The starting design was a helical minibinder of 94 residues, set against a PRD domain-containing protein from Erysipelotrichaceae. All the structures and outcomes described here came from computational prediction, and none was measured in an experiment.

Target sequence: MIQTPQHLNQQQLAQLEATNQEIALAGHQLRAKDIRYLCKRQKQSCHQFSLVDINHQIVYTIATTLASSPYIRQDDFVERIADFMHAYYATRQYIKATLYDEQLVALLYQHYLANFGEIHSEMVYACIQQVRAK

Starting binder sequence: MSKVKEVIKKILSVALEKAKDSSPDQIKEIEGILEKIGKDLEEQVKGKENLSEKEIFKIFLKDREIRKFLRELAKILGNPDDFPEALIKVLLKN

Here is the predicted structure of the unmutated complex.
Amino acid sequence: MIQTPQHLNQQQLAQLEATNQEIALAGHQLRAKDIRYLCKRQKQSCHQFSLVDINHQIVYTIATTLASSPYIRQDDFVERIADFMHAYYATRQYIKATLYDEQLVALLYQHYLANFGEIHSEMVYACIQQVRAK
Amino acid sequence: MSKVKEVIKKILSVALEKAKDSSPDQIKEIEGILEKIGKDLEEQVKGKENLSEKEIFKIFLKDREIRKFLRELAKILGNPDDFPEALIKVLLKN
Repeated sequence: MIQTPQHLNQQQLAQLEATNQEIALAGHQLRAKDIRYLCKRQKQSCHQFSLVDINHQIVYTIATTLASSPYIRQDDFVERIADFMHAYYATRQYIKATLYDEQLVALLYQHYLANFGEIHSEMVYACIQQVRAK
Repeated sequence: MSKVKEVIKKILSVALEKAKDSSPDQIKEIEGILEKIGKDLEEQVKGKENLSEKEIFKIFLKDREIRKFLRELAKILGNPDDFPEALIKVLLKN
């Protein structure tokens, strides 16, 4: 019998609930449909950059990281997560296994902050150069 | 003086604090960018007459075109690592 997508596994449900408790302080919320959309965007980004090992937890890590951003409007939150995640995978394709996921998200976020919240190729290149210079 | 102009004045103060050489040319470039920021921010708060400076600054940071001008300003200043934090500290935390 095939488990259908109407069942959130306990890890996913706990992660969504914990994430929403944290991001609510900044006035943000994620719904189940937003997670579905972000997972679709994750798959698209991974395929574009020829990355095969998809860690679905990265969606929640990025959401909690971006929730504190002073540059994100409430109505843009889901799309800004998707855009940041795309930049994350664009960066990951060049540095692959040199950093853990949370370390790379945190590093990319520092470049995001230094660029006044703009998500673009210059942010990605700056992050790659920083990792390689170590 | 309008609240937008007060916000712009505070941004100028932070920018000049980060500038190594405050030559007339550098000051002119900074002021030119701040004029563009001020025009854009005035348009965005148009019709919102009771905003505090803090509320205006929150609109400021969430506007993509204003952030683009802030990046241009940062480039003129030599991209100091702490410029975004300095702005947030002055305008959101007093």

The binder's third, fourth and fifth helices faced two neighboring stretches of the target. One was the loop from P70 to R73, which met binder L61 and K62. The other ran from a helix bearing A114 and N115 into a loop bearing F116 and E118. Binder R67, L70, R71, F83, P84 and L87 gathered around the ring of target F116. Binder R67 also spanned the two stretches, hydrogen bonding to the backbone of target Y71 and F116, while binder R64 and R71 formed salt bridges with target E118.

Each variant was made from the best design so far, called the incumbent, and compared with it. Substitutions always refer to the binder.

L70W was computed to be unfavorable. The leucine, on the fourth helix, had rested against target F116, and with tryptophan there the model found no reliable placement for the binder. Aromatic rings can pair well, but an indole needs much more room than a leucine, and the space beside F116 was probably too tight.

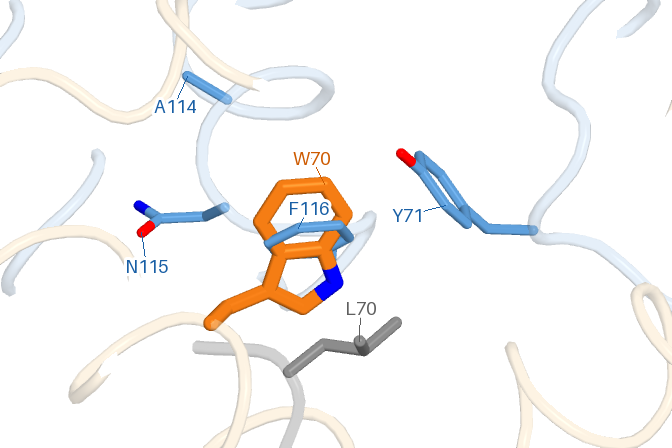
L70W overlaid on the incumbent's pose near target Y71, A114, N115 and F116, with the old side chain in gray, the new in orange and target residues in blue. These views use one predicted model apiece and draw its polar contacts as dashes; a bond that most other predictions lack is treated as absent in the text.

R71M/K75E/I88M ranked lower than the starting design. Binder R71 had lain along target N115, F116 and E118, and methionine could not reproduce its salt bridge. On the same helix, K75 had no lasting contact with the target, while I88 on the fifth helix only grazed target P70 and Y71. The variant's pose was uncertain, and the loss could not be assigned to any one substitution.

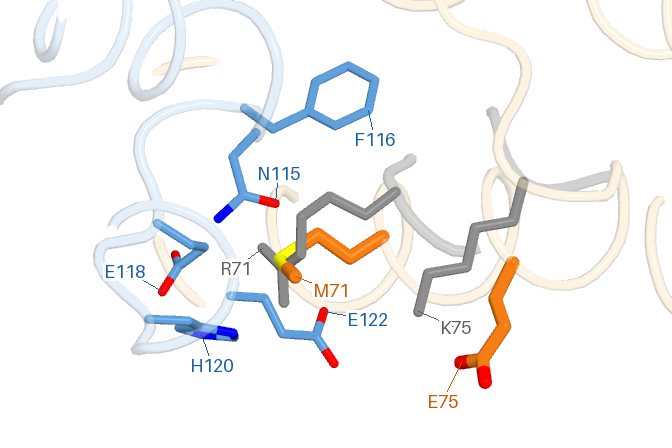
R71M and K75E with target N115, F116, E118, H120 and E122.

R67L left the ranking about where it was. Leucine on the fourth helix kept the arginine's packing against target Y71 and F116. It gave up the backbone hydrogen bonds but also removed a positive charge from the vicinity of target R80. Meanwhile, binder K62 and R71 picked up hydrogen bonds to the backbone of target P70 and F116, respectively. These gains and losses may have cancelled, and the incumbent kept R67.

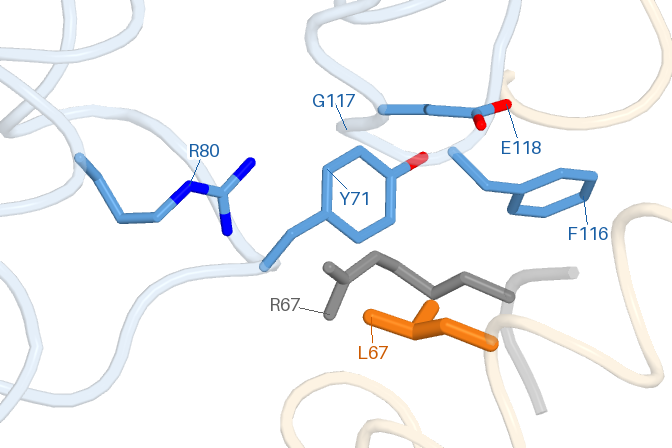
R67L with target Y71, R80, F116, G117 and E118.

With K62G/L87K/I88K, the design came out behind in the prediction. Glycine removed a third-helix side chain that had lain across target Y71, I72 and R73. The two lysines put charges on the fifth helix, one of them where L87 had touched target F116. No dependable pose emerged. Lost packing, a less stable helix and the cost of burying charge were all plausible causes.

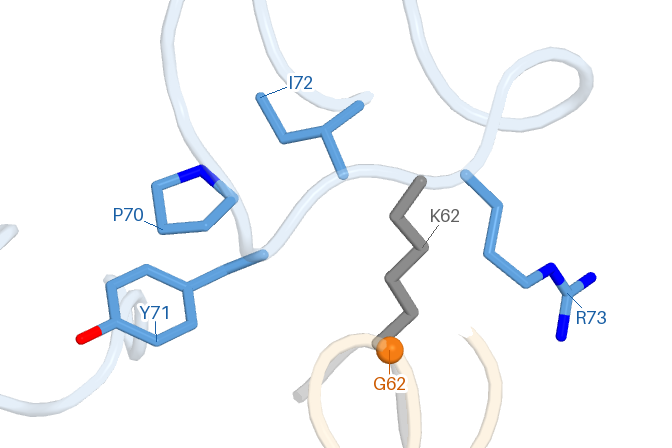
K62G overlaid on the incumbent's pose beside target P70, Y71, I72 and R73.

L61M/A74Y/P84M also ranked lower. Binder L61 had packed against target P70 and Y71, A74 had scarcely reached target F116, and P84 had sat against target A114 and F116. The replacements were all longer or bulkier, and the complex could no longer be modelled with confidence. Crowding was possible, though where it arose was unclear.

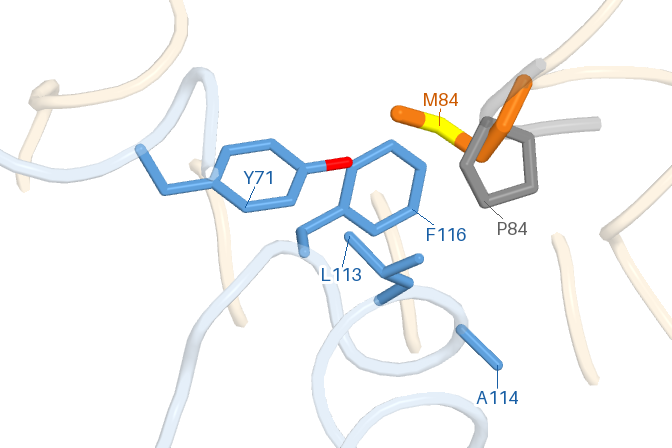
P84M overlaid on the incumbent's pose among target Y71, L113, A114 and F116.

A74K was computed to be strongly favorable. Where alanine on the fourth helix had been almost out of reach of target F116, lysine packed against it. A lysine is more than its charge: its chain of methylene groups can cover a hydrophobic surface while the amino group stays in water. That extra cover for the ring was the likely source of the gain, and A74K became the incumbent.

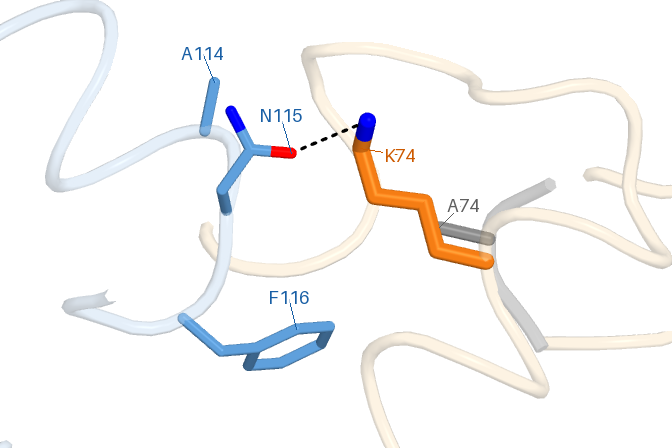
A74K with target A114, N115 and F116.

L61F/P84F/I88K fell far behind this incumbent in the prediction. Phenylalanines replaced the leucine touching target Y71 and the proline touching target A114 and F116, and a charge arrived at the margin of target P70 and Y71. The model could not settle on a binding arrangement. The rigid rings may not have fitted, but the lysine could also have been responsible.

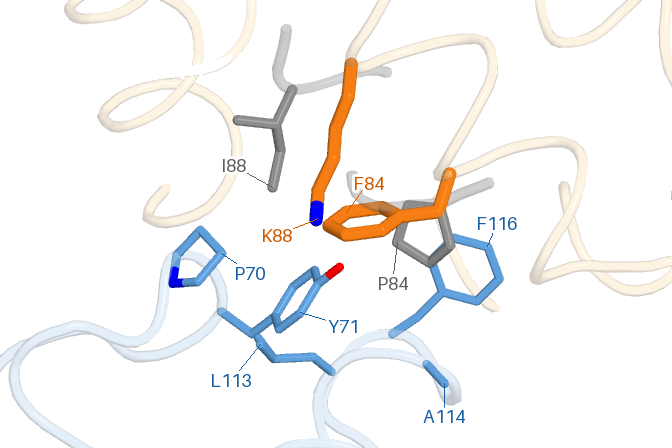
P84F and I88K with target P70, Y71, L113, A114 and F116.

R71L made no appreciable difference to the ranking. Like the arginine, leucine lay against target N115, F116 and E118. The salt bridge from this position disappeared, but binder R67, a helical turn away, formed one with E118. A neighbor thus seemed able to take over the charge pairing while leucine supplied the packing. The substitution was not carried forward.

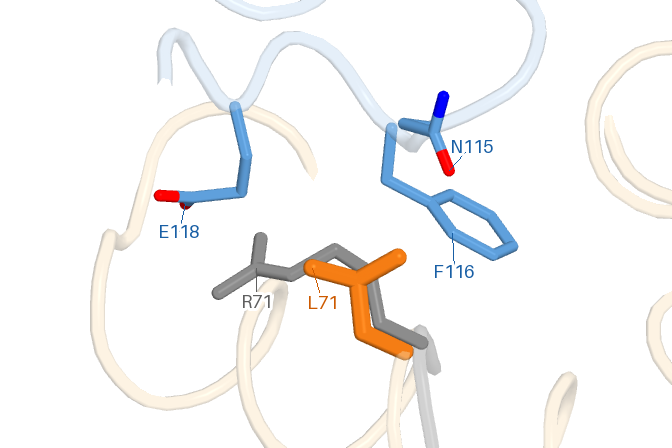
R71L with target N115, F116 and E118.

R71V likewise came out about level with the incumbent. Even the short, branched valine reached target N115, F116 and E118, and binder R67 again supplied the salt bridge. Position 71 evidently did not require a charge of its own in this background, a caution against blaming the earlier R71M/K75E/I88M result on the lost salt bridge alone. R71 stayed.

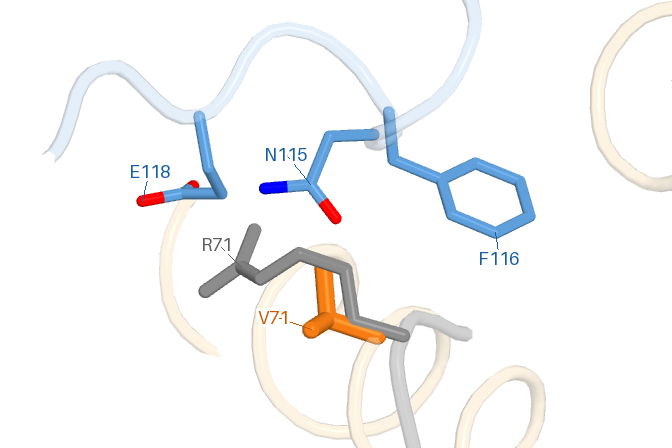
R71V with target N115, F116 and E118.

K62A was computed to be unfavorable. In the incumbent, the lysine had stretched along target P70, Y71, I72 and R73, whereas alanine touched only R73. Because alanine suits a helix well, reduced coverage of the target loop was a likelier explanation than damage to the binder's fold.

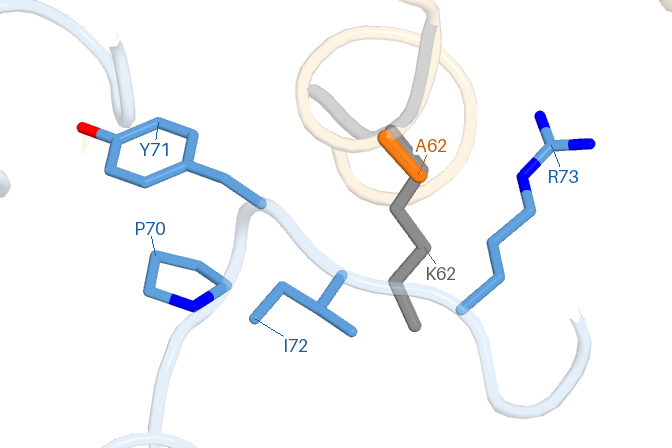
K62A with target P70, Y71, I72 and R73.

K62Y/R67Q/L87D ranked far lower. It exchanged the lysine along the target's P70 to R73 loop for a ring, shortened the residue spanning target Y71 and F116, and put a carboxylate where leucine had touched F116. No trustworthy pose remained. Aspartate is costly to bury against a nonpolar ring, which made it a reasonable suspect, although it was not tested alone.

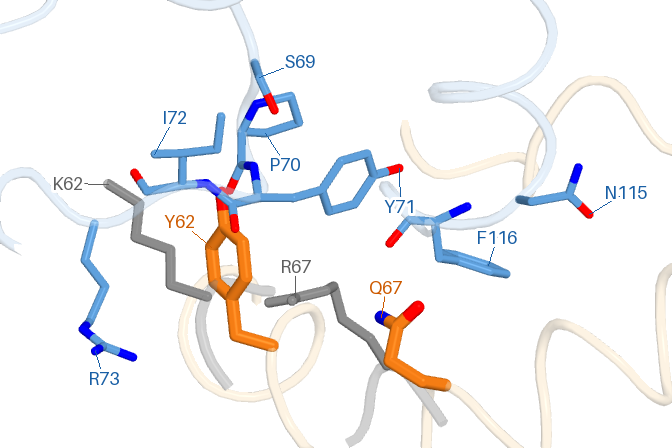
K62Y and R67Q overlaid on the incumbent's pose near target P70, Y71, I72, R73 and F116.

For D81E/P84I/L87F, the prediction was strongly unfavorable. Binder D81, in the loop before the fifth helix, had touched target A114, P84 had touched A114 and F116, and L87 had touched F116. Each grew larger, and the binder's position became uncertain. Together they may have overfilled this side of the interface, even though each kept the general character of the residue it replaced.

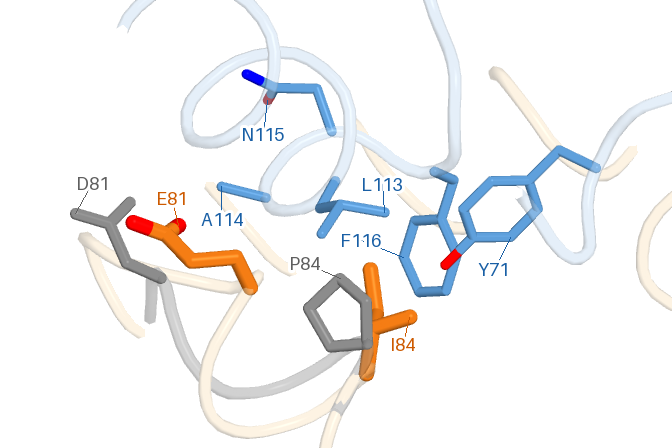
P84I and D81E overlaid on the incumbent's pose near target Y71, L113, A114, N115 and F116.

P84A came out ahead in the prediction. Alanine kept the proline's contacts with target A114 and F116, so the change showed mainly elsewhere: binder K74 gained a hydrogen bond to the backbone of A114, while binder K62 lost touch with target P70. The smaller residue may have let the binder settle into a position where K74 could reach that backbone. The incumbent now carried A74K/P84A.

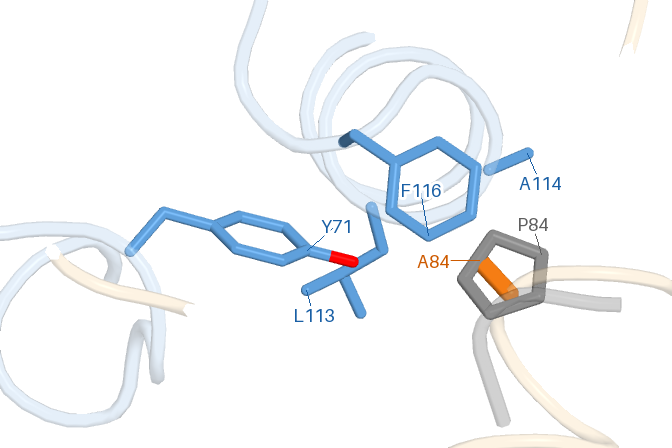
P84A with target Y71, L113, A114 and F116.

R67V/K74T/D81I was computed to be highly unfavorable. Valine could not make the arginine's hydrogen bonds to target Y71 and F116, and threonine lacked the reach with which K74 had covered F116 and bonded to target A114. D81 had by then been only brushing A114. The model gave no credible pose. Shortening K74 was a likely contributor, given the earlier gain there, but placing β-branched residues in the fourth helix could also have unsettled it.

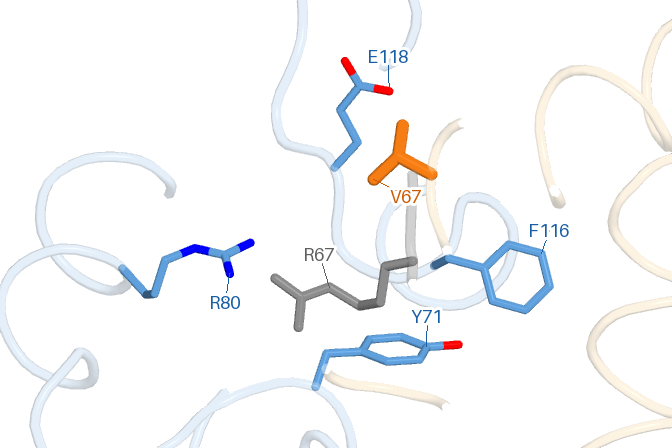
R67V overlaid on the incumbent's pose with target Y71, R80, F116 and E118.

I30V/F60A/I88L ranked higher. Positions 30 and 60, on the second and third helices, had no sustained contact with the target before or after. At position 88, isoleucine had merely skimmed target P70 and Y71, whereas leucine packed against P70. That was the most visible change, but the two smaller residues might have altered how the binder's helices fitted together, so the credit belonged to the set. All three entered the incumbent, in which binder K74 also hydrogen bonded to target N115 and binder R71 to the backbone of target F116.

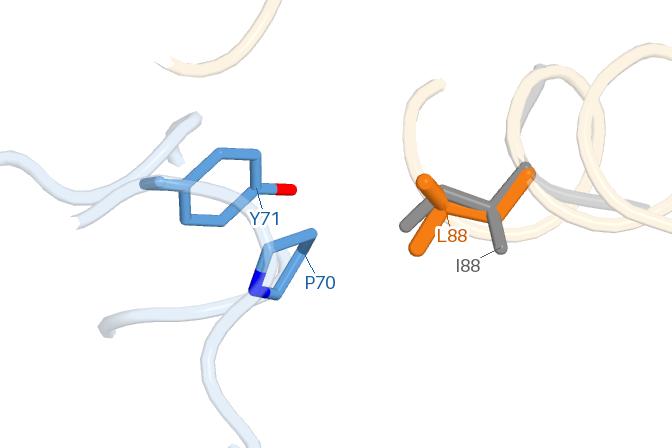
I88L with target P70 and Y71.

L61W/R71K/K74Y came out well behind in the prediction. Tryptophan added considerable bulk against target P70 and Y71. Lysine kept the charge at position 71 but lacked the guanidinium group of the arginine that had engaged target F116 and E118. Tyrosine displaced the flexible lysine that had reached target A114, N115 and F116. The resulting pose was unreliable. Since position 71 had tolerated larger chemical changes, the new rings seemed the likelier trouble.

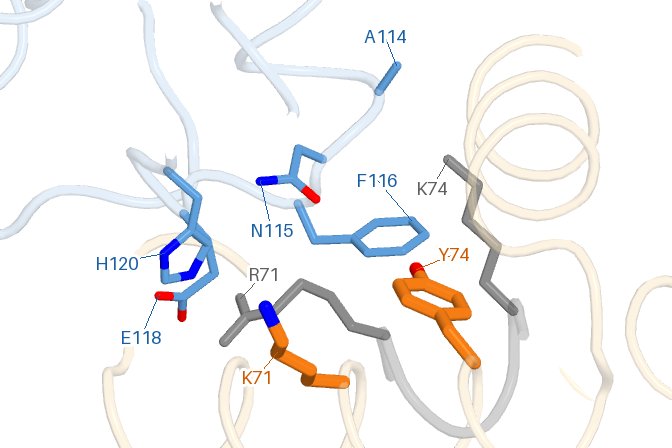
R71K and K74Y with target A114, N115, F116, E118 and H120.

L61F/L70I/L88F ranked much lower as well. It replaced leucines facing both target stretches: L61 against P70 and Y71, L70 against F116, and L88 against P70. Every replacement was hydrophobic, yet the binder could not be placed with any certainty. Shape therefore appeared to matter beyond hydrophobicity, although the individual effects could not be separated.

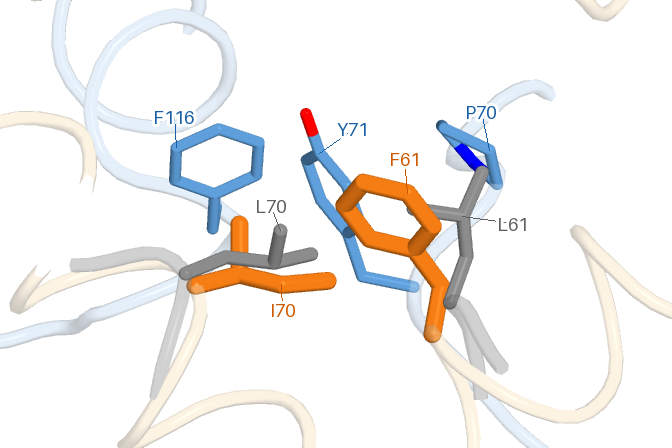
L61F and L70I overlaid on the incumbent's pose near target P70, Y71 and F116.

A84L was computed to be unfavorable. Leucine still touched target F116 but met L113 in place of A114, and binder L88 lost its contact with target P70. The larger side chain probably nudged the fifth helix out of position. This agreed with the gain from P84A and with the lower ranking of the combinations that had put methionine, phenylalanine or isoleucine here. Alanine was retained.

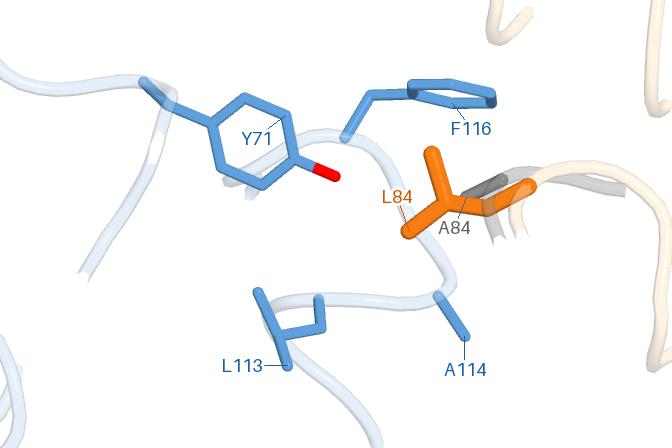
A84L with target Y71, L113, A114 and F116.

The best design overall was I30V/F60A/A74K/P84A/I88L, which ranked far higher than the start and had a confidently predicted interface.

Final binder sequence: MSKVKEVIKKILSVALEKAKDSSPDQIKEVEGILEKIGKDLEEQVKGKENLSEKEIFKIALKDREIRKFLRELKKILGNPDDFAEALLKVLLKN

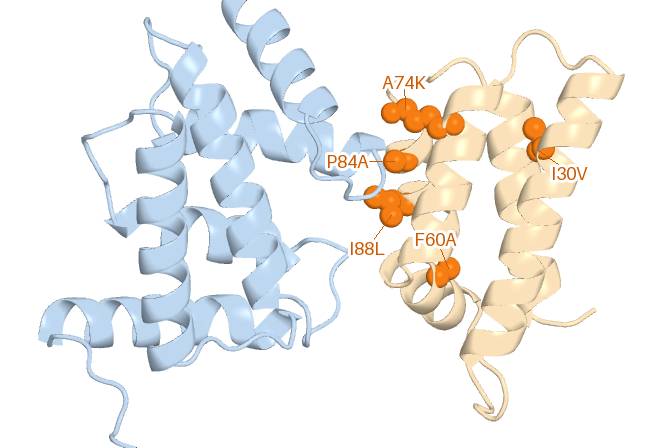
The whole final complex, with the target in pale blue, the binder in pale orange and the side chains that differ from the start as orange spheres.

For this target, the predictions favored a close-fitting, largely nonpolar enclosure for F116, built from binder L70, F83, A84 and L87 and the hydrocarbon portions of R67, R71 and K74. The clearest preferences were for lysine at 74, long enough to cover the ring and hydrogen bond to target A114 and N115, and for a small residue at 84. Positions 67 and 71 were more forgiving: each accepted an aliphatic side chain that preserved the packing while the other remained arginine. Against the target's P70 to R73 loop, the favored design used leucines at 61 and 88, the latter adopted together with V30 and A60, and lysine at 62 was preferred to alanine.

The predictions argued against tryptophan at 70, leucine at 84 and trimming the side chain at 62. Less certainly, because they were tried only in combinations, they also discouraged aromatic rings at 61 and 74 and charges at 87 and 88.